Designing a minibinder against a NIPSNAP domain-containing protein

Begin with a leucine that projects from a target helix toward the binder, with other nonpolar side chains nearby and charged ones beyond. It belongs to our target, a NIPSNAP domain-containing protein from Pseudonocardiaceae. Every structure and binding effect here is computed, and none is measured.

Target sequence: MEFRCIKVRLHPGRRARAVEWMRSFGERYSEAVEAMNNNGLRHEVVFLGSDADGDYLLMMQASDDFAATTRAFLNSTLPIDREALAVLDDIGERGQELPVLVQLHANE

Starting minibinder, 71 residues: FFEFFIVFFILNGKGKSSENLEEQAEAVREEFEEKKENGEITEEEYKEIVEPAIKILEELAEIRKKKKEEQ

Backbone model:
């Protein structure tokens, strides 16, 4: 399983919109899971942060094959995926991948 | 939902301002058609990755246009 972390700098004043959008997936949980199953994304966790330059999201993602996940997402016709593109375009100013330094998995 | 490629492709843009998505789509088309012609990417890679990415940029351009008309 591969992991990625993407930092999305938010446009000034878009914190509340970003939080509202992310929390909406609690009500749309099964739809969001369908989209993840369609592209092979196994985990996605989104954190909200802030620094001197403003607000940002940290999007941690896990997939067994990110190349395949990318191709499937680019070709997706699912409404939730297309809505996500529009919202991200509206609230996000800039994206940056953060390097993975270590990956540890506890066995049970 | 968001893939690393899409975040960098949409938000950072390729070479120019992200404020003009139609221009960005044209620039991506020109660059990657040249790369396909030069053998730097395969025709299959162009069809599976580049064409859908261009279509997404064009879709977002239309969405932005509608938002301006409603304001």

That leucine is the target's L74, which meets binder helices 1 and 3. Each variant is made from the current lead, meaning the best design so far, and is judged against it.

Variant 1. In the binder's opening loop, F1 rests on target F25, A32 and I80, and F2 on a patch including W21, M59 and L88. Does F1→V/F2→R weaken or strengthen binding? Result: Neither; predicted binding is steady, and the starting design stays. The pose shifts, and neither new residue keeps a lasting contact, suggesting that the rings matter less than their surroundings imply.

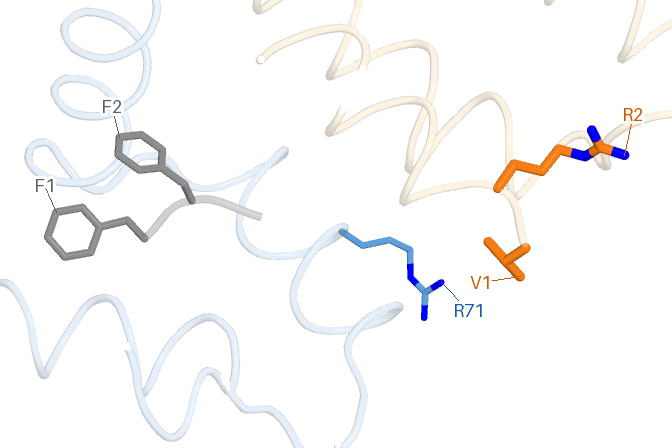
F1→V/F2→R near target R71, with the old binder laid onto the new pose, old side chains in gray, new ones in orange and target residues in blue. Only one of the repeated predictions is pictured each time, with dashes for its possible hydrogen bonds; some don't hold up in repeat predictions, and the text doesn't count them.

Variant 2. Binder F2 sits in that same patch, while I49 in helix 3 leans on target R71. Would F2→L/I49→F be preferred over the current lead? Result: No; neither is predicted to bind better. The leucine retains target W21 and M59, and the new phenylalanine reaches T70 as well as R71. The substitutions may offset each other, or both may matter little.

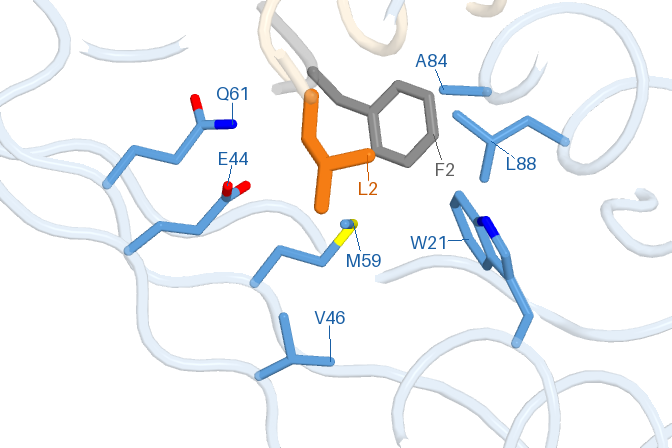
F2→L among target residues including W21, M59, Q61 and L88.

Variant 3. The binder's loop residue F4 lies against target I6 and E97. Is there any binding benefit from F4→R? Result: Yes, a predicted benefit, and this becomes the current lead. The arginine forms a salt bridge with target E97, whose carboxylate probably suits a positive partner better than a ring. The pose also shifts, taking binder F1 off its patch.

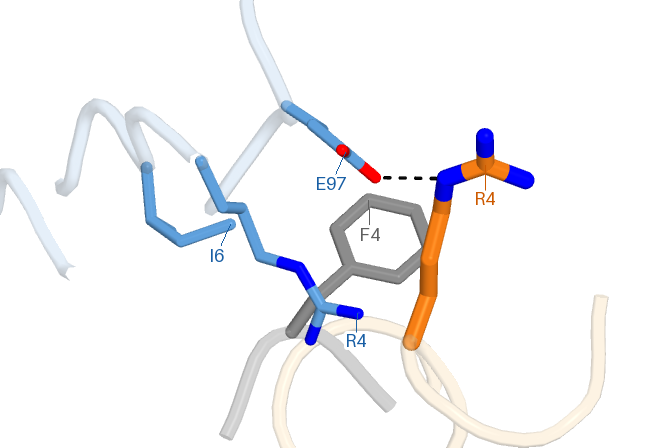
F4→R with the target's R4, I6 and E97.

Variant 4. Binder F2 now only grazes target T70. Does F2→L make this a weaker binder? Result: Not weaker, just equivalent in the prediction, so F2 stays. The leucine finds no lasting partner, which fits a loop position that contributes little.

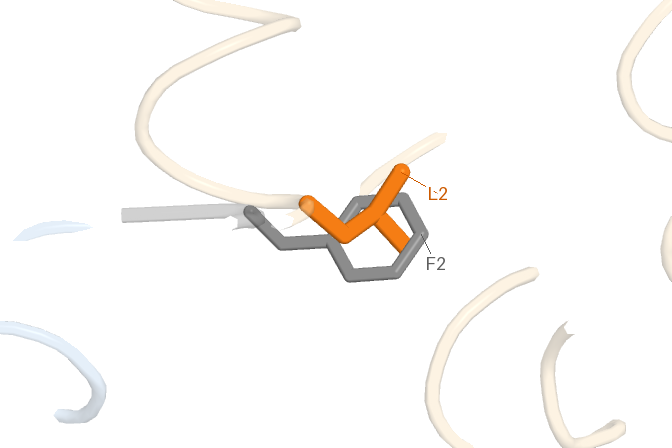
F2→L, with no target residue close enough to draw.

Variant 5. Beside the loosely placed F2, binder E3 makes backbone hydrogen bonds with target R4 and T70 and touches F66 and A67. Binder L11, in helix 1, covers target V8 and G95. Does F2→Y/E3→D/L11→D weaken or strengthen binding? Result: It weakens predicted binding and is set aside. No reliable pose emerges. Putting a charge against a nonpolar surface at position 11 is a plausible cost, but we cannot separate the substitutions.

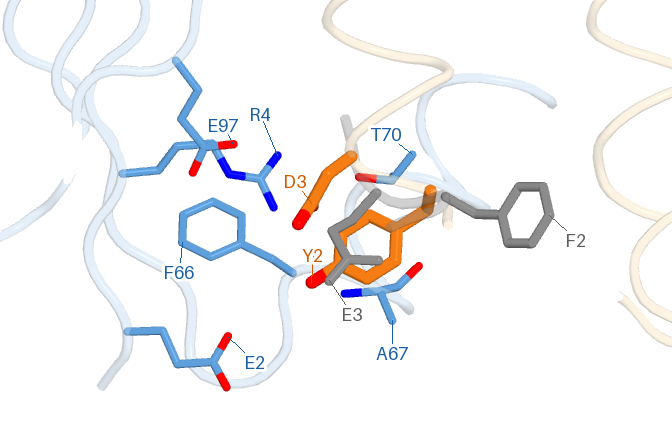
F2→Y/E3→D laid onto the earlier design's pose, near target R4, F66, T70 and E97.

Variant 6. Binder L21 in helix 2 just brushes target D89. In helix 3, I49 rests on target R71, and K67 pairs with target D90. Would L21→R/I49→Y/K67→R be preferred over the current lead? Result: Yes, it is predicted to bind better, and all three substitutions carry forward. Both arginines form salt bridges with target D89, which binder K14 releases. The tyrosine hydrogen-bonds to target R71 and the backbone of A67. Better polar matching probably helps, though no single substitution can claim the gain.

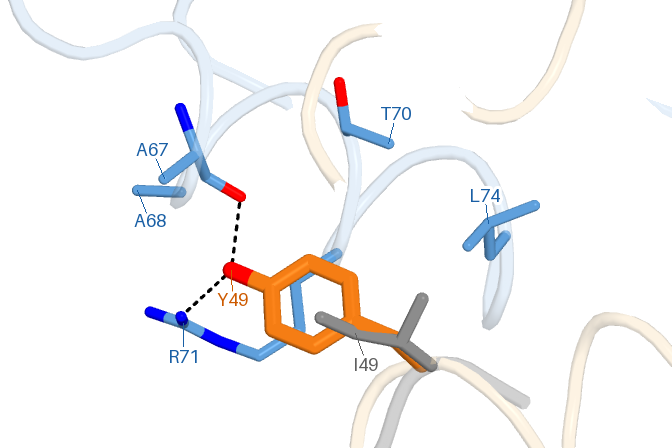
I49→Y beside target A67, T70, R71 and L74.

Variant 7. Binder E3 still holds target R4 and T70 through backbone hydrogen bonds and touches F66. Any binding benefit from E3→F? Result: No predicted benefit and no harm, so E3 remains. The ring merely skims target T70, suggesting that the glutamate's contacts are dispensable.

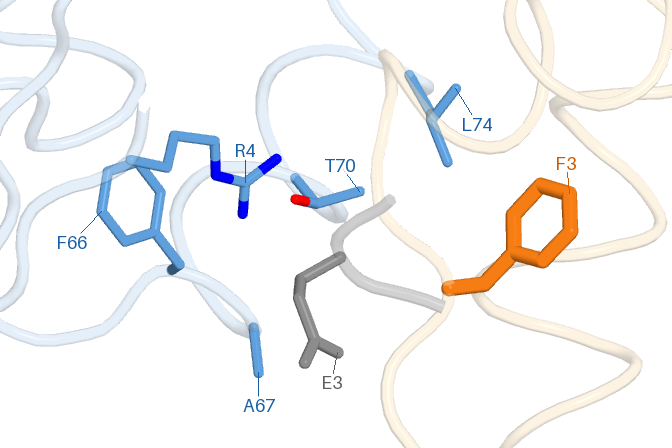
E3→F near target R4, F66, A67 and T70.

Variant 8. Binder R21 forms a salt bridge from helix 2 to target D89. Does R21→E make a weaker binder? Result: Yes, a far weaker one by prediction, and R21 stays. The variant cannot be placed with confidence. The likely reason is that reversing the charge turns attraction to the aspartate into repulsion.

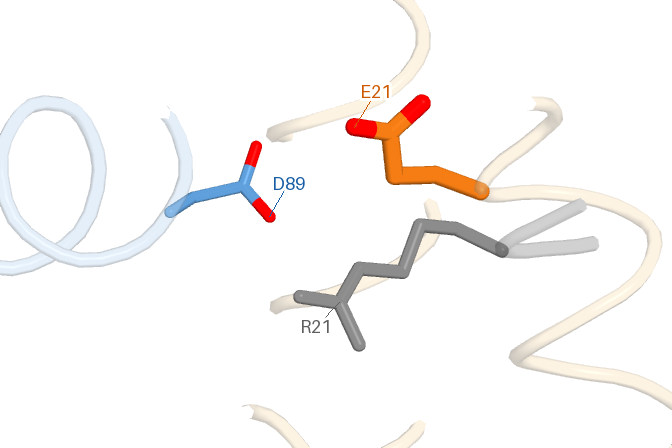
R21→E with target D89.

Variant 9. Consider binder E3, still at target R4, F66 and T70; V7 in helix 1, lying on target I6 and G95; and I63 in helix 3, grazing target A86. Does E3→T/V7→M/I63→V weaken or strengthen binding? Result: Neither; computed binding holds steady, and the current lead stands. The threonine touches target R4, the methionine keeps G95, and the valine still grazes A86. These positions seem to allow some variety.

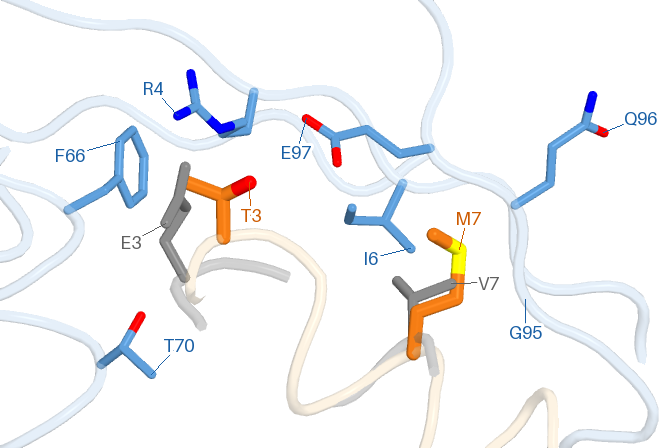
E3→T/V7→M with target residues including R4, I6, T70 and G95.

Variant 10. Binder E48 in helix 3 lies against target R71 and forms a salt bridge with it. Would E48→D be preferred over the current lead? Result: Yes, it is modelled to bind better and is kept. The aspartate loses the salt bridge but still touches target R71 and adds a backbone hydrogen bond with N75. Binder Y49 also settles against target A67, so the shorter side chain may let this stretch of helix seat better.

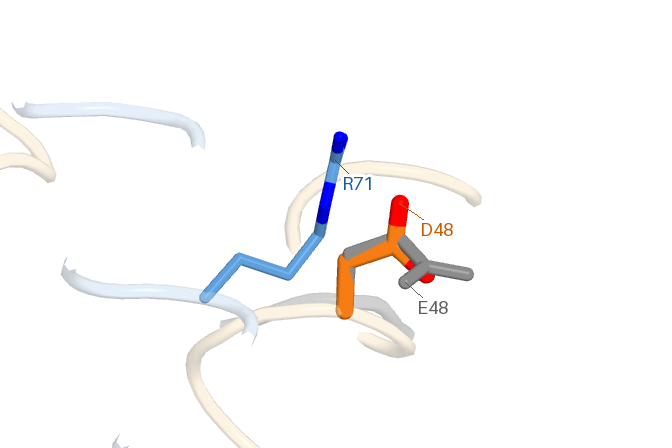
E48→D beside target R71.

Variant 11. Binder V7 lies on target I6 and G95, both in strands. Is there any benefit from V7→A? Result: Neither benefit nor harm is predicted, and valine stays. Alanine scarcely reaches target I6, so the extra bulk appears to add little.

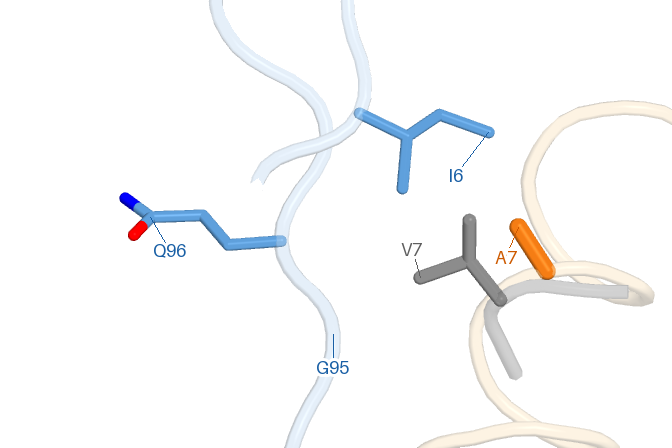
V7→A facing target I6, G95 and Q96.

Variant 12. Return to binder E3 and its contacts with target R4, F66 and T70. Does E3→D alone make a weaker binder? Result: Yes, it is predicted to be weaker and is dropped. The aspartate forms a salt bridge with target R4 but sits close to the negative E97, and binder D48 loses its bond to target N75. Since phenylalanine is tolerated here, a misplaced charge is a likelier explanation than the loss of glutamate's contacts.

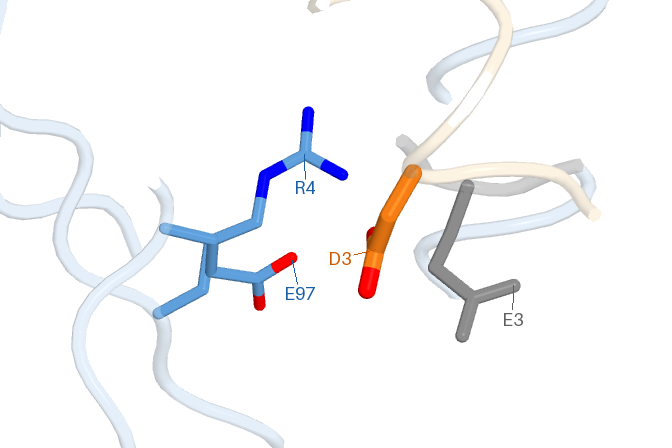
E3→D with target R4 and E97, the old binder laid onto the new pose.

Variant 13. Binder P52 in helix 3 nestles against target L74 and N75. Does P52→W weaken or strengthen binding? Result: It greatly weakens predicted binding, so proline stays. Tryptophan keeps both neighbours, reaches target R71 and hydrogen-bonds to N75. Elsewhere, however, binder R21 loses its salt bridge to target D89, and binder D48 comes off target R71. The large ring probably wins local contacts at the expense of the overall fit.

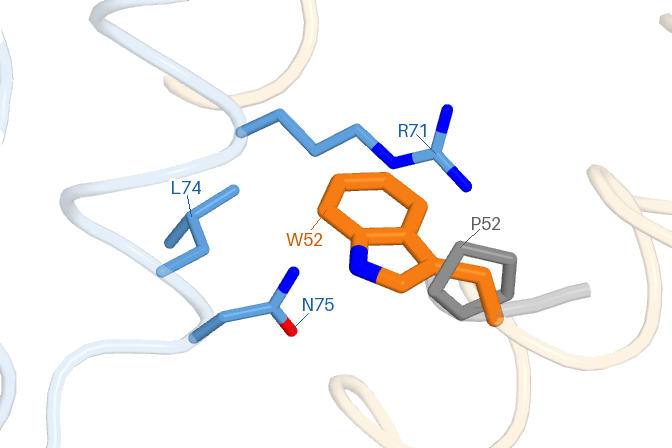
P52→W with target R71, L74 and N75, the old binder laid onto the new pose.

Variant 14. Binder L11 touches target V8, L88 and G95, while R64 in helix 3 pairs with target D89. Would L11→M/R64→K be preferred? Result: No, the current lead is expected to bind better and remains. Both new residues keep the old partners, but binder R67 loses its salt bridge to target D89. Lysine may support that charged cluster less well than arginine, although this pair does not isolate the cause.

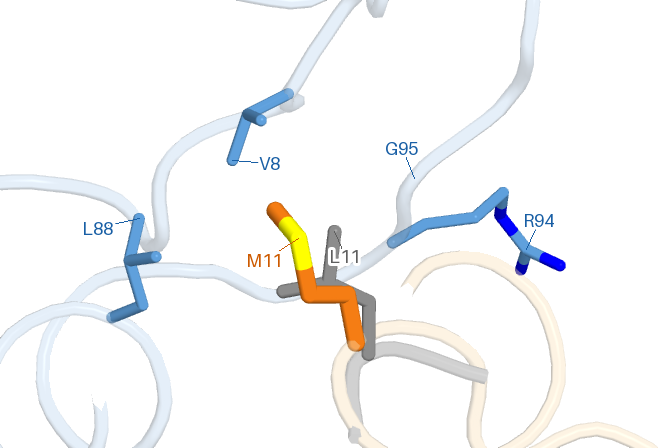
L11→M among target V8, L88, R94 and G95.

Variant 15. Binder E59 in helix 3 makes a salt bridge with target R82. Any binding benefit from E59→I? Result: None. It is a large predicted liability, and E59 stays. Isoleucine only brushes target L74, R82 and L85, the pose shifts, and binder E3 and I6 lose contacts. The salt bridge probably helps hold the whole binder in position.

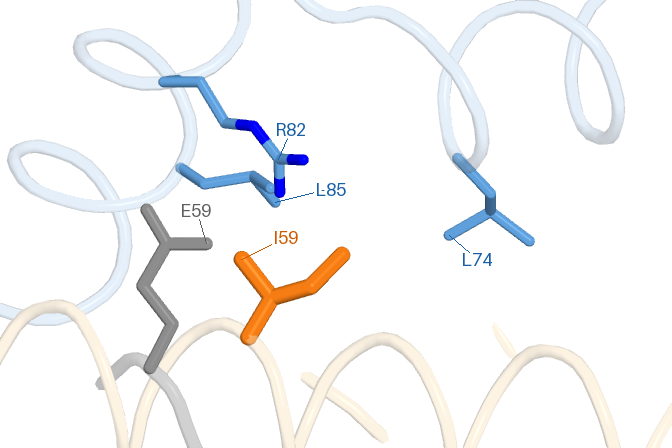
E59→I near target L74, R82 and L85.

Variant 16. In binder helix 1, F8 has no lasting target contact, while L11 rests on target V8, L88 and G95. Does F8→N/L11→M make a weaker binder? Result: Not weaker; it is predicted to be stronger, and both substitutions are kept. The methionine trades target L88 for target I6, and the binder's own I6 gains target T70 and L74. Helix 1 may sit better, but the contacts reveal no role for the asparagine. Because L11→M also appears in the less favored variant 14, we cannot credit methionine alone.

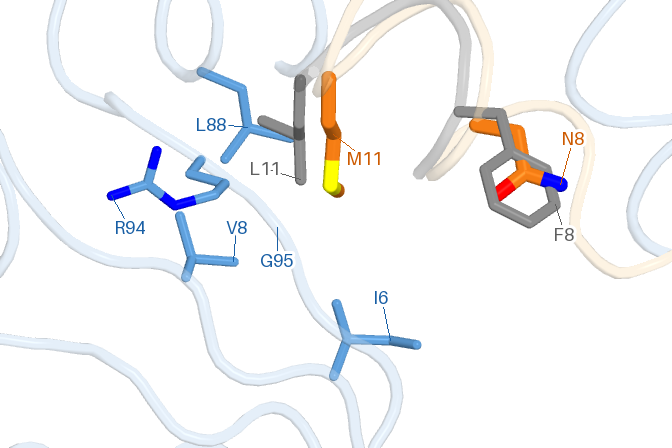
F8→N/L11→M with target I6, V8, L88, R94 and G95.

Variant 16 is the best design overall. It carries F4→R/F8→N/L11→M/L21→R/E48→D/I49→Y/K67→R, has a confidently modelled interface and is predicted to bind far better than the start.

Final sequence: FFERFIVNFIMNGKGKSSENREEQAEAVREEFEEKKENGEITEEEYKDYVEPAIKILEELAEIRKKRKEEQ

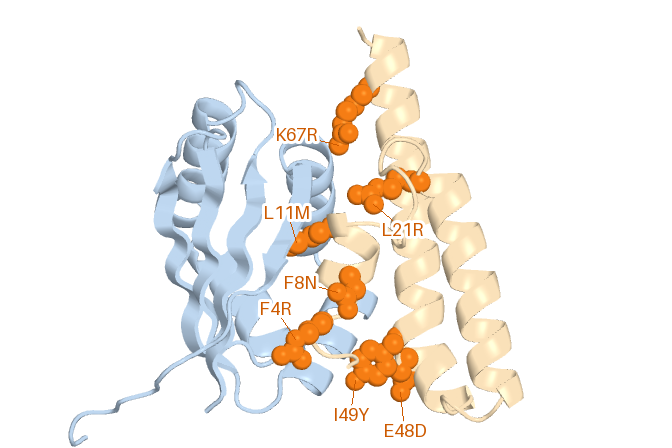
The whole final complex, with the target in pale blue, the binder in pale orange and side chains that differ from the start as orange spheres.

So what does this target want from a binder? The predictions favor matched charges around a nonpolar centre. That means arginine at binder position 4 for target E97, glutamate at 59 for target R82, and arginines at 21, 64 and 67 around target D89. Single substitutions support the choices at 4, 21 and 59, while those at 64 and 67 rest on combined changes.

In the centre, the favored design places binder I6, Y49, a compact P52 and I56 against target L74, with a nonpolar residue at 11 facing the target's strands. Aspartate is preferred to glutamate at binder position 48, beside a tyrosine that can hydrogen-bond to the target's backbone. Binder positions 1, 2, 7 and 63 appear more forgiving.

The predictions argue against an acid at binder position 21, aspartate at 3, a bulky ring at 52 and a nonpolar replacement for the acid at 59. They favor preserving the fit of the whole interface over adding contacts at any one spot.